Interviewer: The target is a DUF2653 domain-containing protein from Paenibacillus.

Target sequence: MRLSEQEIINAICMHLAERKQLQPTQIEVEMMWDEDYGFSAEVHSEGRSYIIIASTIKEAIARYMLTQHNVEVISEQIHLQLNEEIVADIIYN

Starting nanobody: QVQLQESGGGLVQAGDSLRLSCAASGRTSGIALMGWFRQAPGKEREFVAASFVRTYYADSVKGRFTISRNNAKNTVYLQMNSLKPEDTAVYYCVAAELGGEDDIVEFSDYAYWGQGTQVTVSS

Structure prediction before any mutation:
């Protein structure tokens, strides 16, 4: 299964909105890749900017997979990839 | 650990430019976010600029200050143009290893701090 960049962004918005007691529409996310650091995301919320790392992105994806697709996944099954956009490949057993 | 060493501070006149440098040494491989805070007398520490995949600026310095980075030298620079007396402060180089969720403007999210360099802008 592959999540698009927009689906990853939605997963992050939902995850962080729950943790911060906000609505997902109050959170803006831009996915980032760097050849030295790898995958991360920039988050804008309440007039402030945050950086979240790949492990936090995967936590959001795992929550999204459970709530939206009723599938339990662990971090090792989630692979961020840089194609024409940033995507997540979910590898089942 | 990580040590940060600033240079380039000094006394200048309003309208002048300065370039600050900060070299990181030690266990620098984990450093992701580098930047600058400043503290004027009697005021709290204020975010100035930071560099990661993108660059970030306080509203008060946008268009006048430019942050840049040389990863091969583990060095960050702050080019300060059109300096004003209100820019007078001690400027601190800062660095962070990202820990899951890091607020770019929050001073407590930066684990490493230089000793500071004084910038004084006279009218």
């Amino acid at each position: 299964m592959r999540l698009s960049e927009q689906e990853i962004i939605n997963a992050i918005c939902m995850h962080l909105a729950e943790r911060k007691q906000l609505q997902p529409t109050q959170i803006e996310v831009e996915m980032m890749w760097d050849e030295d650091y790898g995958f991360s995301a920039e988050v804008h919320s309440e007039g402030r900017s945050y950086i979240i790392i790949a492990s936090t992105i995967k936590e959001a994806i795992a929550r999204y997979m459970l709530t939206q697709h009723n599938v339990e996944v662990i971090s090792e099954q989630i692979h961020l990839q840089l194609n024409e956009e940033i995507v997540a490949d979910i590898i089942y057993n | 650990q990580v040590q940060l060493q600033e240079s380039g501070g000094g006394l200048v006149q309003a309208g002048d430019s300065l370039r600050l440098s900060c070299a990181a040494s030690g266990r620098t491989s984990g450093i992701a976010l580098m930047g600058w805070f400043r503290q004027a007398p009697g005021k709290e520490r204020e975010f100035v600029a930071a560099s990661f995949v993108r660059t970030y600026y306080a509203d008060s310095v946008k268009g006048r200050f430019t942050i840049s980075r040389n990863n091969a030298k583990n060095t960050v620079y702050l080019q300060m143009n059109s300096l004003k007396p209100e820019d007078t402060a001690v400027y601190y180089c800062v660095a962070a290893e990202l820990g899951g969720e890091d607020d770019i403007v929050e001073f407590s999210d930066y684990a490493y701090w230089g000793q500071g360099t004084q910038v004084t802008v006279s009218s």

Designer: Structures and binding changes alike come from a model's prediction of each variant's interface, not from measurement.

Interviewer: Numbering each chain sequentially, what does Y56K+I104Y do in the binder's CDR2 and CDR3?

Designer: It is predicted to bind far worse, so the starting design remains the current lead. Originally, Y56 hydrogen-bonds to target E42, while I104 lies against target S49 and I51 and pairs with the S49 backbone. The candidate cannot be placed reliably, so its contacts offer no explanation.

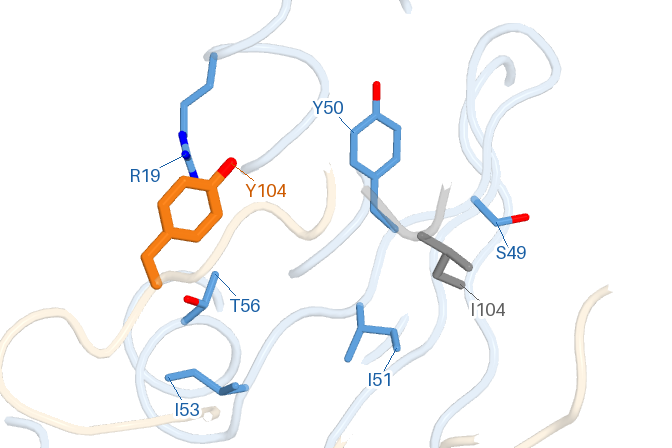
I104Y is overlaid on the earlier pose near target S49, Y50 and I51, with the old side chain gray, the new one orange and target residues blue. Each close-up shows one of several predicted models, with close polar atoms joined by dashes; the discussion ignores those that don't recur across predictions.

Interviewer: What about E101D+D102V in CDR3?

Designer: That is predicted to bind better and becomes the current lead. E101 forms salt bridges with target R19 and K20; the shorter D101 instead hydrogen-bonds to target T56 and the I53 backbone, replacing bonds from binder G100. V102 keeps the backbone bond to target I51, and valine plausibly suits this hydrophobic strand better than a charge does. Either edit could be responsible.

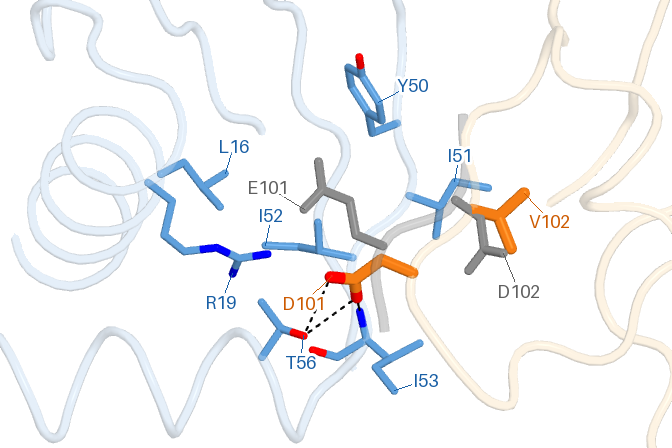
E101D+D102V is shown with target R19, I51, I52, I53 and T56.

Interviewer: How does G100E+I104F fare in the same loop?

Designer: It underperforms in silico. Position 100 only grazes target I53 either way, so glutamate gains no partner. F104 adds contact with target Y50 but loses the backbone bond to S49, and binder L33 leaves target I51. The ring may be too bulky for this strand edge.

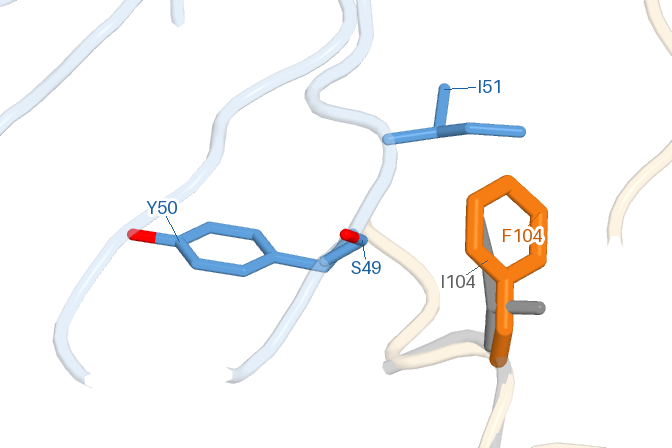
I104F is shown beside target S49, Y50 and I51.

Interviewer: And A32Y+R54K, in CDR1 and CDR2?

Designer: The pair is computed to be favorable and joins the current lead. A32 touches only target Y37, whereas the larger tyrosine also reaches the hydrophobic I51 and I53. R54 at this stage forms a salt bridge with target E30 alone, while K54 engages both E30 and E42. Broader coverage and better charge pairing may both contribute.

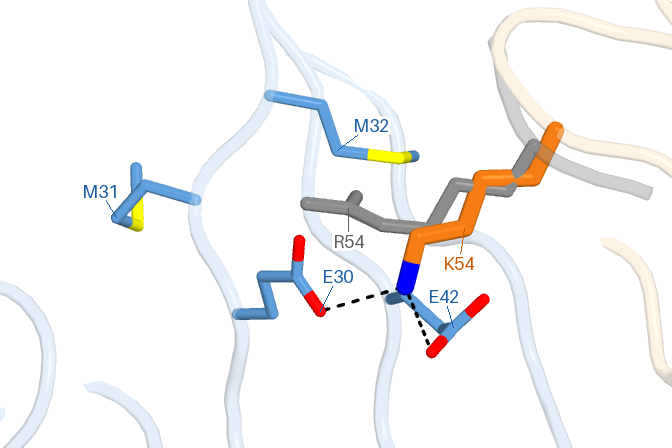
R54K is shown with target E30, M32 and E42.

Interviewer: What happens with F52L+L98V, in CDR2 and CDR3?

Designer: It is predicted to destabilize the complex greatly. F52 spans target M32, Y37, S40 and I51, but leucine reaches only Y37 and I51. V98 settles against target I51 and I53, while binder Y32 loses its contacts. Removing the broad aromatic face is a likely cost, though it isn't isolated.

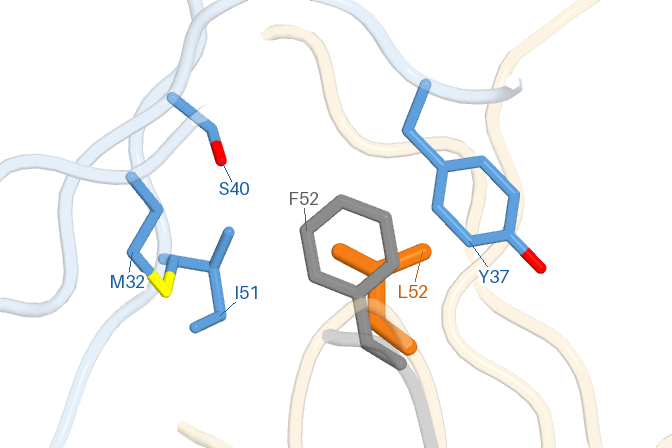
F52L is shown among target M32, Y37, S40 and I51.

Interviewer: What does G99L+D101G do in CDR3?

Designer: Predicted binding is about the same, so the current lead stays. L99 finds no lasting partner, and glycine gives up D101's hydrogen bonds to target I53 and T56. Binder L98 takes over from Y32 against target I51 and I53, but the contacts don't clearly explain why the losses are tolerated.

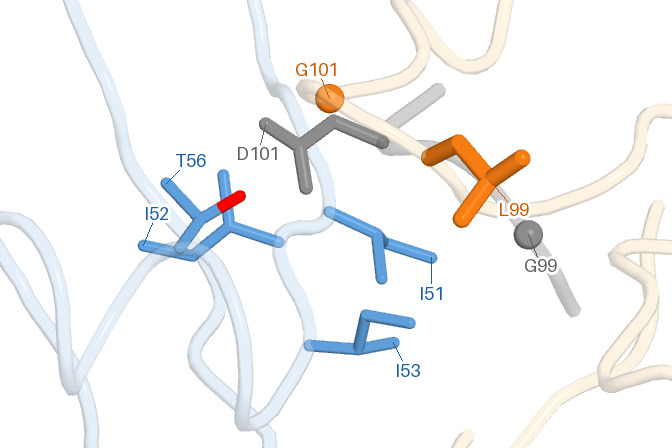
G99L+D101G is shown near target I51, I52, I53 and T56.

Interviewer: How about K54H+I104F, in CDR2 and CDR3?

Designer: This candidate is predicted to bind worse. Histidine, usually neutral, replaces lysine's salt bridges to target E30 and E42 with a hydrogen bond to E42. F104 keeps the backbone bond to target S49 this time and adds Y50, so the lost charge pairing is a reasonable suspect.

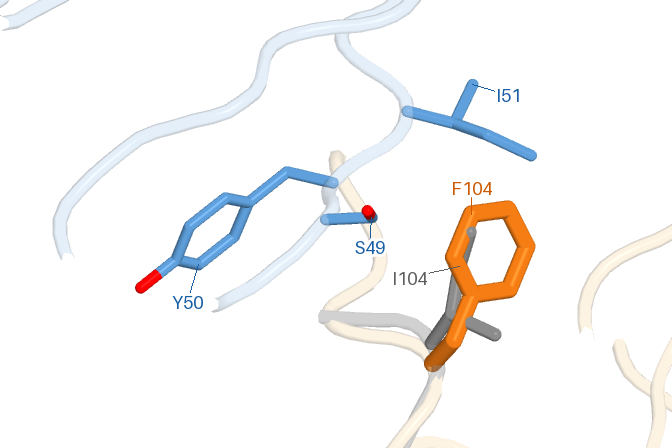
I104F is shown against target S49, Y50 and I51.

Interviewer: And K54H+D103Y, in those same loops?

Designer: It is computed to be unfavorable. H54 hydrogen-bonds to target E30 and E42, without salt bridges. Y103 rests against target R48 and Y50 and hydrogen-bonds to K20, but D103's salt bridge to R48 is gone. Neutral contacts seem a poor exchange for complementary charges.

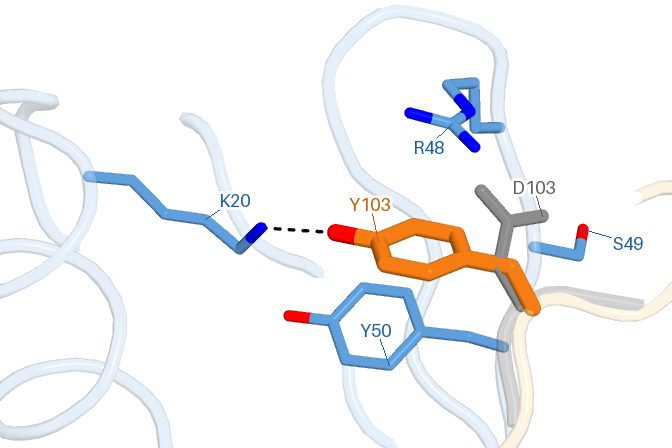
D103Y is shown with target K20, R48 and Y50.

Interviewer: What comes of D103F+I104S in CDR3?

Designer: It underperforms the current lead in silico. The salt bridge to target R48 disappears, as does I104's hold on target S49 and I51. F103 now pairs with the target I51 backbone and the small S104 touches target Y50, suggesting that the loop slips along the strand.

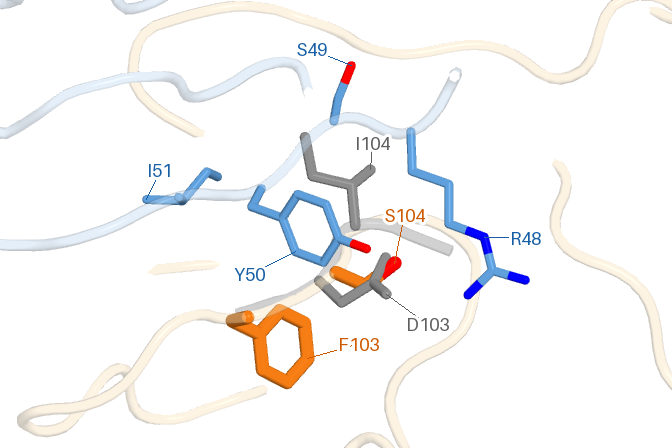
D103F+I104S is shown along target R48, S49, Y50 and I51.

Interviewer: What about F52T+Y56K, both in CDR2?

Designer: Predicted binding is far worse. Threonine merely brushes target I51, abandoning the patch that F52 covers. K56 touches target S49 instead of taking up tyrosine's bond to E42, and binder K54 loses its E42 salt bridge too. Placing a positive charge near an acid doesn't guarantee that they pair.

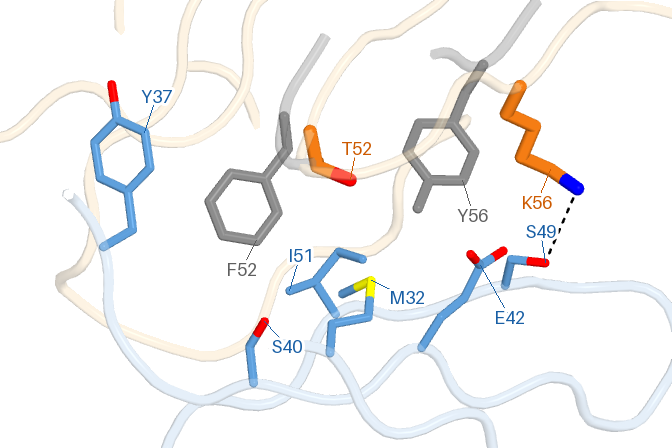
F52T+Y56K is shown with target M32, Y37, E42, S49 and I51.

Interviewer: Suppose Y32A+V102D restores two starting residues, in CDR1 and CDR3?

Designer: That is computed to be strongly unfavorable. A32 keeps target Y37 but cannot reach I51 or I53. D102 retains the backbone bond to target I51 without valine's nonpolar contact, and neighboring D101 loses its bond to target I53. A charge beside this hydrophobic stretch may unsettle the loop.

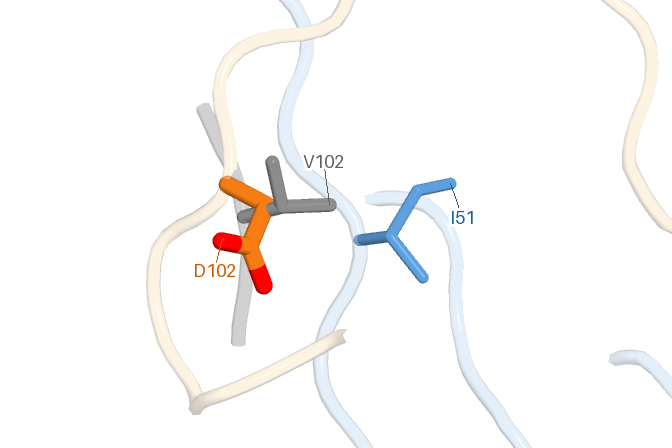
V102D is shown next to target I51.

Interviewer: How does I31M+Y32I do in CDR1?

Designer: It is predicted to bind worse. M31 gains contact with target Y37 and I53, but I32 only skims Y37, losing tyrosine's wider reach. Binder D101 also trades target I52 and I53 for a salt bridge with R19. Methionine apparently cannot make up for these shifts.

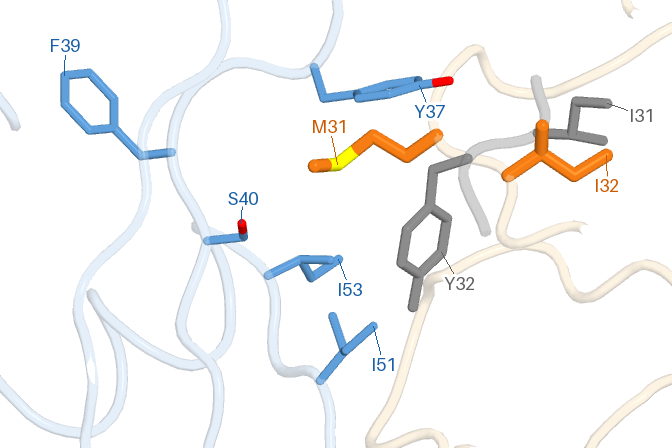
I31M+Y32I is shown near target Y37, I51 and I53.

Interviewer: And G99L+D103E in CDR3?

Designer: This candidate outperforms in silico and becomes the current lead. E103 keeps the salt bridge to target R48 and the Y50 contact, and its longer chain also lies along R48. L99, like glycine, hardly meets target I53. Binder L98 gains a backbone hydrogen bond to target Y37, while Y32 shifts from target I51 and I53 toward D36. Glutamate offers the more direct explanation, but leucine could help by reshaping the loop.

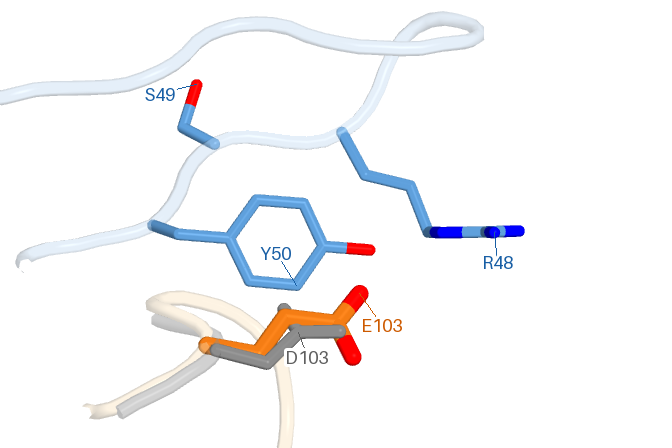
D103E is shown with target R48, S49 and Y50.

Interviewer: What does F52Y+A96L do, in CDR2 and CDR3?

Designer: It is predicted to destabilize the complex. Y52 preserves the ring's contacts and adds a hydrogen bond to target S40, yet binder L33 loses target I51. Position 96 has no consistent target contact with either residue, so any cost from leucine's bulk would probably be indirect.

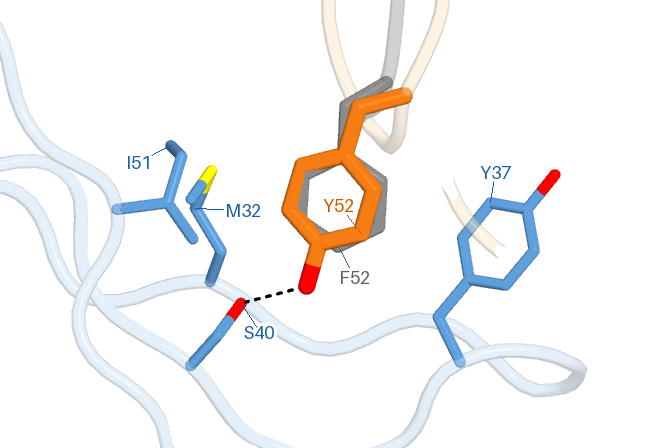
F52Y is shown among target M32, Y37, S40 and I51.

Interviewer: What about Y32A+E106G, in CDR1 and CDR3?

Designer: It underperforms in silico. A32 retains target Y37 but loses D36, and binder L98 lets go of Y37. Position 106 makes no lasting target contact before or after, although glycine could make CDR3 too flexible.

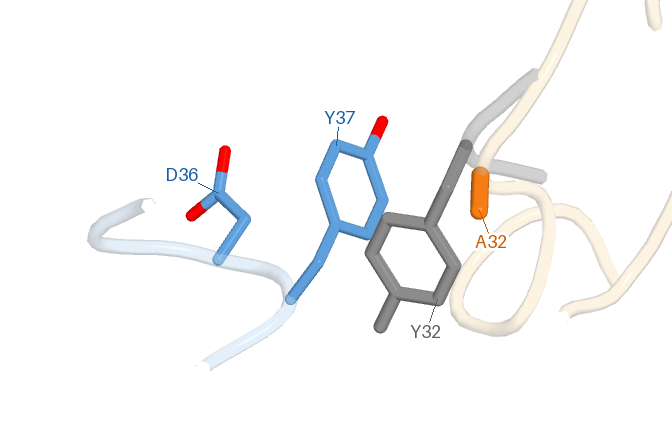
Y32A is shown beside target D36 and Y37.

Interviewer: And Y32A+V105S, in the same loops?

Designer: Predicted binding is essentially unchanged, and the current lead stays. A32 again loses target D36, position 105 remains off the interface, and binder L98 keeps target Y37. Unless serine compensates, Y32 is dispensable here, which points toward E106G as the previous candidate's liability.

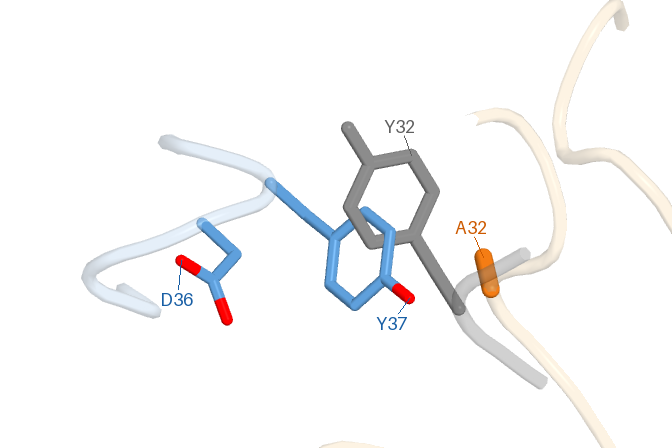
Y32A is shown with target D36 and Y37.

Interviewer: How does F52Y+V105S, in CDR2 and CDR3, compare?

Designer: It is computed to be about neutral and isn't carried forward. Y52 again hydrogen-bonds to target S40, while binder L98 loses target Y37 and S105 finds no partner. Tyrosine thus appears tolerated at 52, casting suspicion on A96L in the earlier pairing.

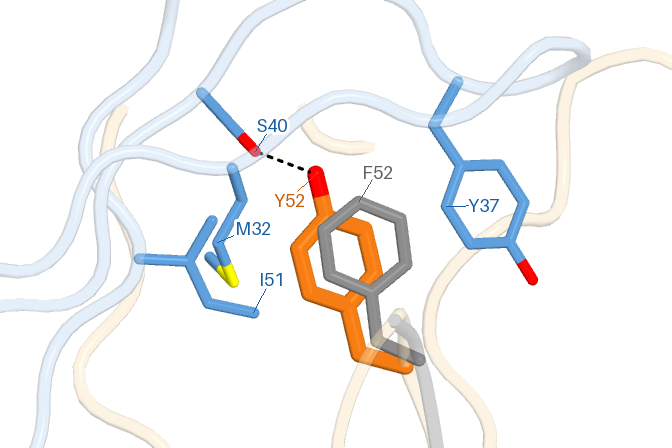
F52Y is shown against target M32, Y37, S40 and I51.

Interviewer: What happens with Y32V+D101F, in CDR1 and CDR3?

Designer: It is predicted to bind far worse. V32 keeps only target Y37. F101 leans on target Y50 and I52 but loses aspartate's hydrogen bonds to I53 and T56. Since an earlier candidate tolerates glycine at 101, the ring's bulk may matter more than the missing bonds. Valine at 32 could also contribute.

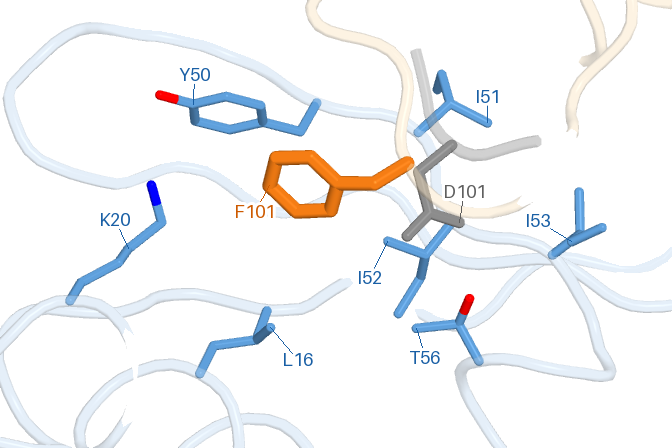
D101F is shown with target Y50, I52, I53 and T56.

Interviewer: And D101N+V102F in CDR3?

Designer: That is computed to be unfavorable. N101 reproduces aspartate's contacts with target I52, I53 and T56, and F102 keeps the backbone bond to I51, so the local contacts don't explain it. Binder L33 and L98 both lose target I51, perhaps because the new ring crowds them.

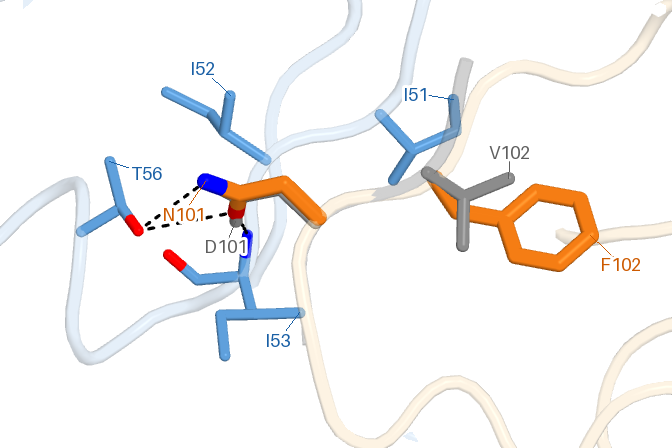
D101N+V102F is shown along target I51, I52, I53 and T56.

Interviewer: Which design comes out best overall?

Designer: The one carrying A32Y+R54K+G99L+E101D+D102V+D103E. It is predicted to bind far better than the start, with a confidently modelled interface.

Its sequence is: QVQLQESGGGLVQAGDSLRLSCAASGRTSGIYLMGWFRQAPGKEREFVAASFVKTYYADSVKGRFTISRNNAKNTVYLQMNSLKPEDTAVYYCVAAELLGDVEIVEFSDYAYWGQGTQVTVSS

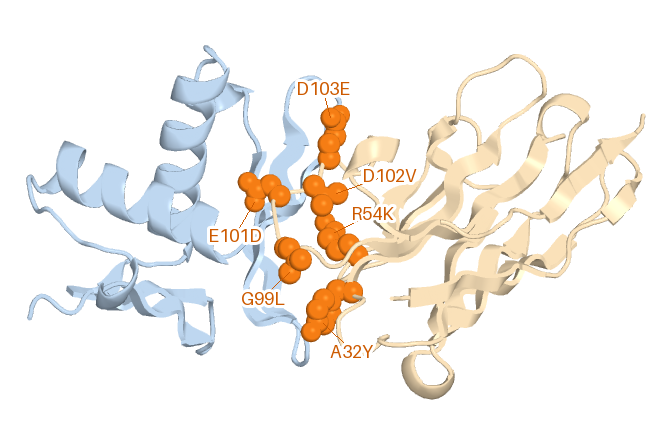
The whole final complex shows the target in pale blue and the binder in pale orange, with side chains that differ from the start as orange spheres.

Interviewer: What does this target want from a binder?

Designer: The predictions favor a CDR3 that runs along the target's strand, with binder 102 and 104 making backbone bonds to target I51 and S49. Valine and isoleucine suit those positions. Beside them, the favored residues are a small one at 101, preferably aspartate facing target T56, and an acid at 103 facing target R48.

In CDR2, they favor an aromatic ring at 52 over target M32, Y37 and I51, lysine at 54 between target E30 and E42, and tyrosine at 56 bonding to E42. Binder L33 and L98 add hydrophobic cover for target I51, while the value of Y32 seems to depend on its surroundings.

They disfavor candidates that remove the ring at 52, neutralize 54 or 103, or put aromatic bulk at 101, 102 or 104. Bulk at 96 and glycine at 106 also look risky, even without target contact. Because every candidate changes two residues, each single-position preference remains an inference.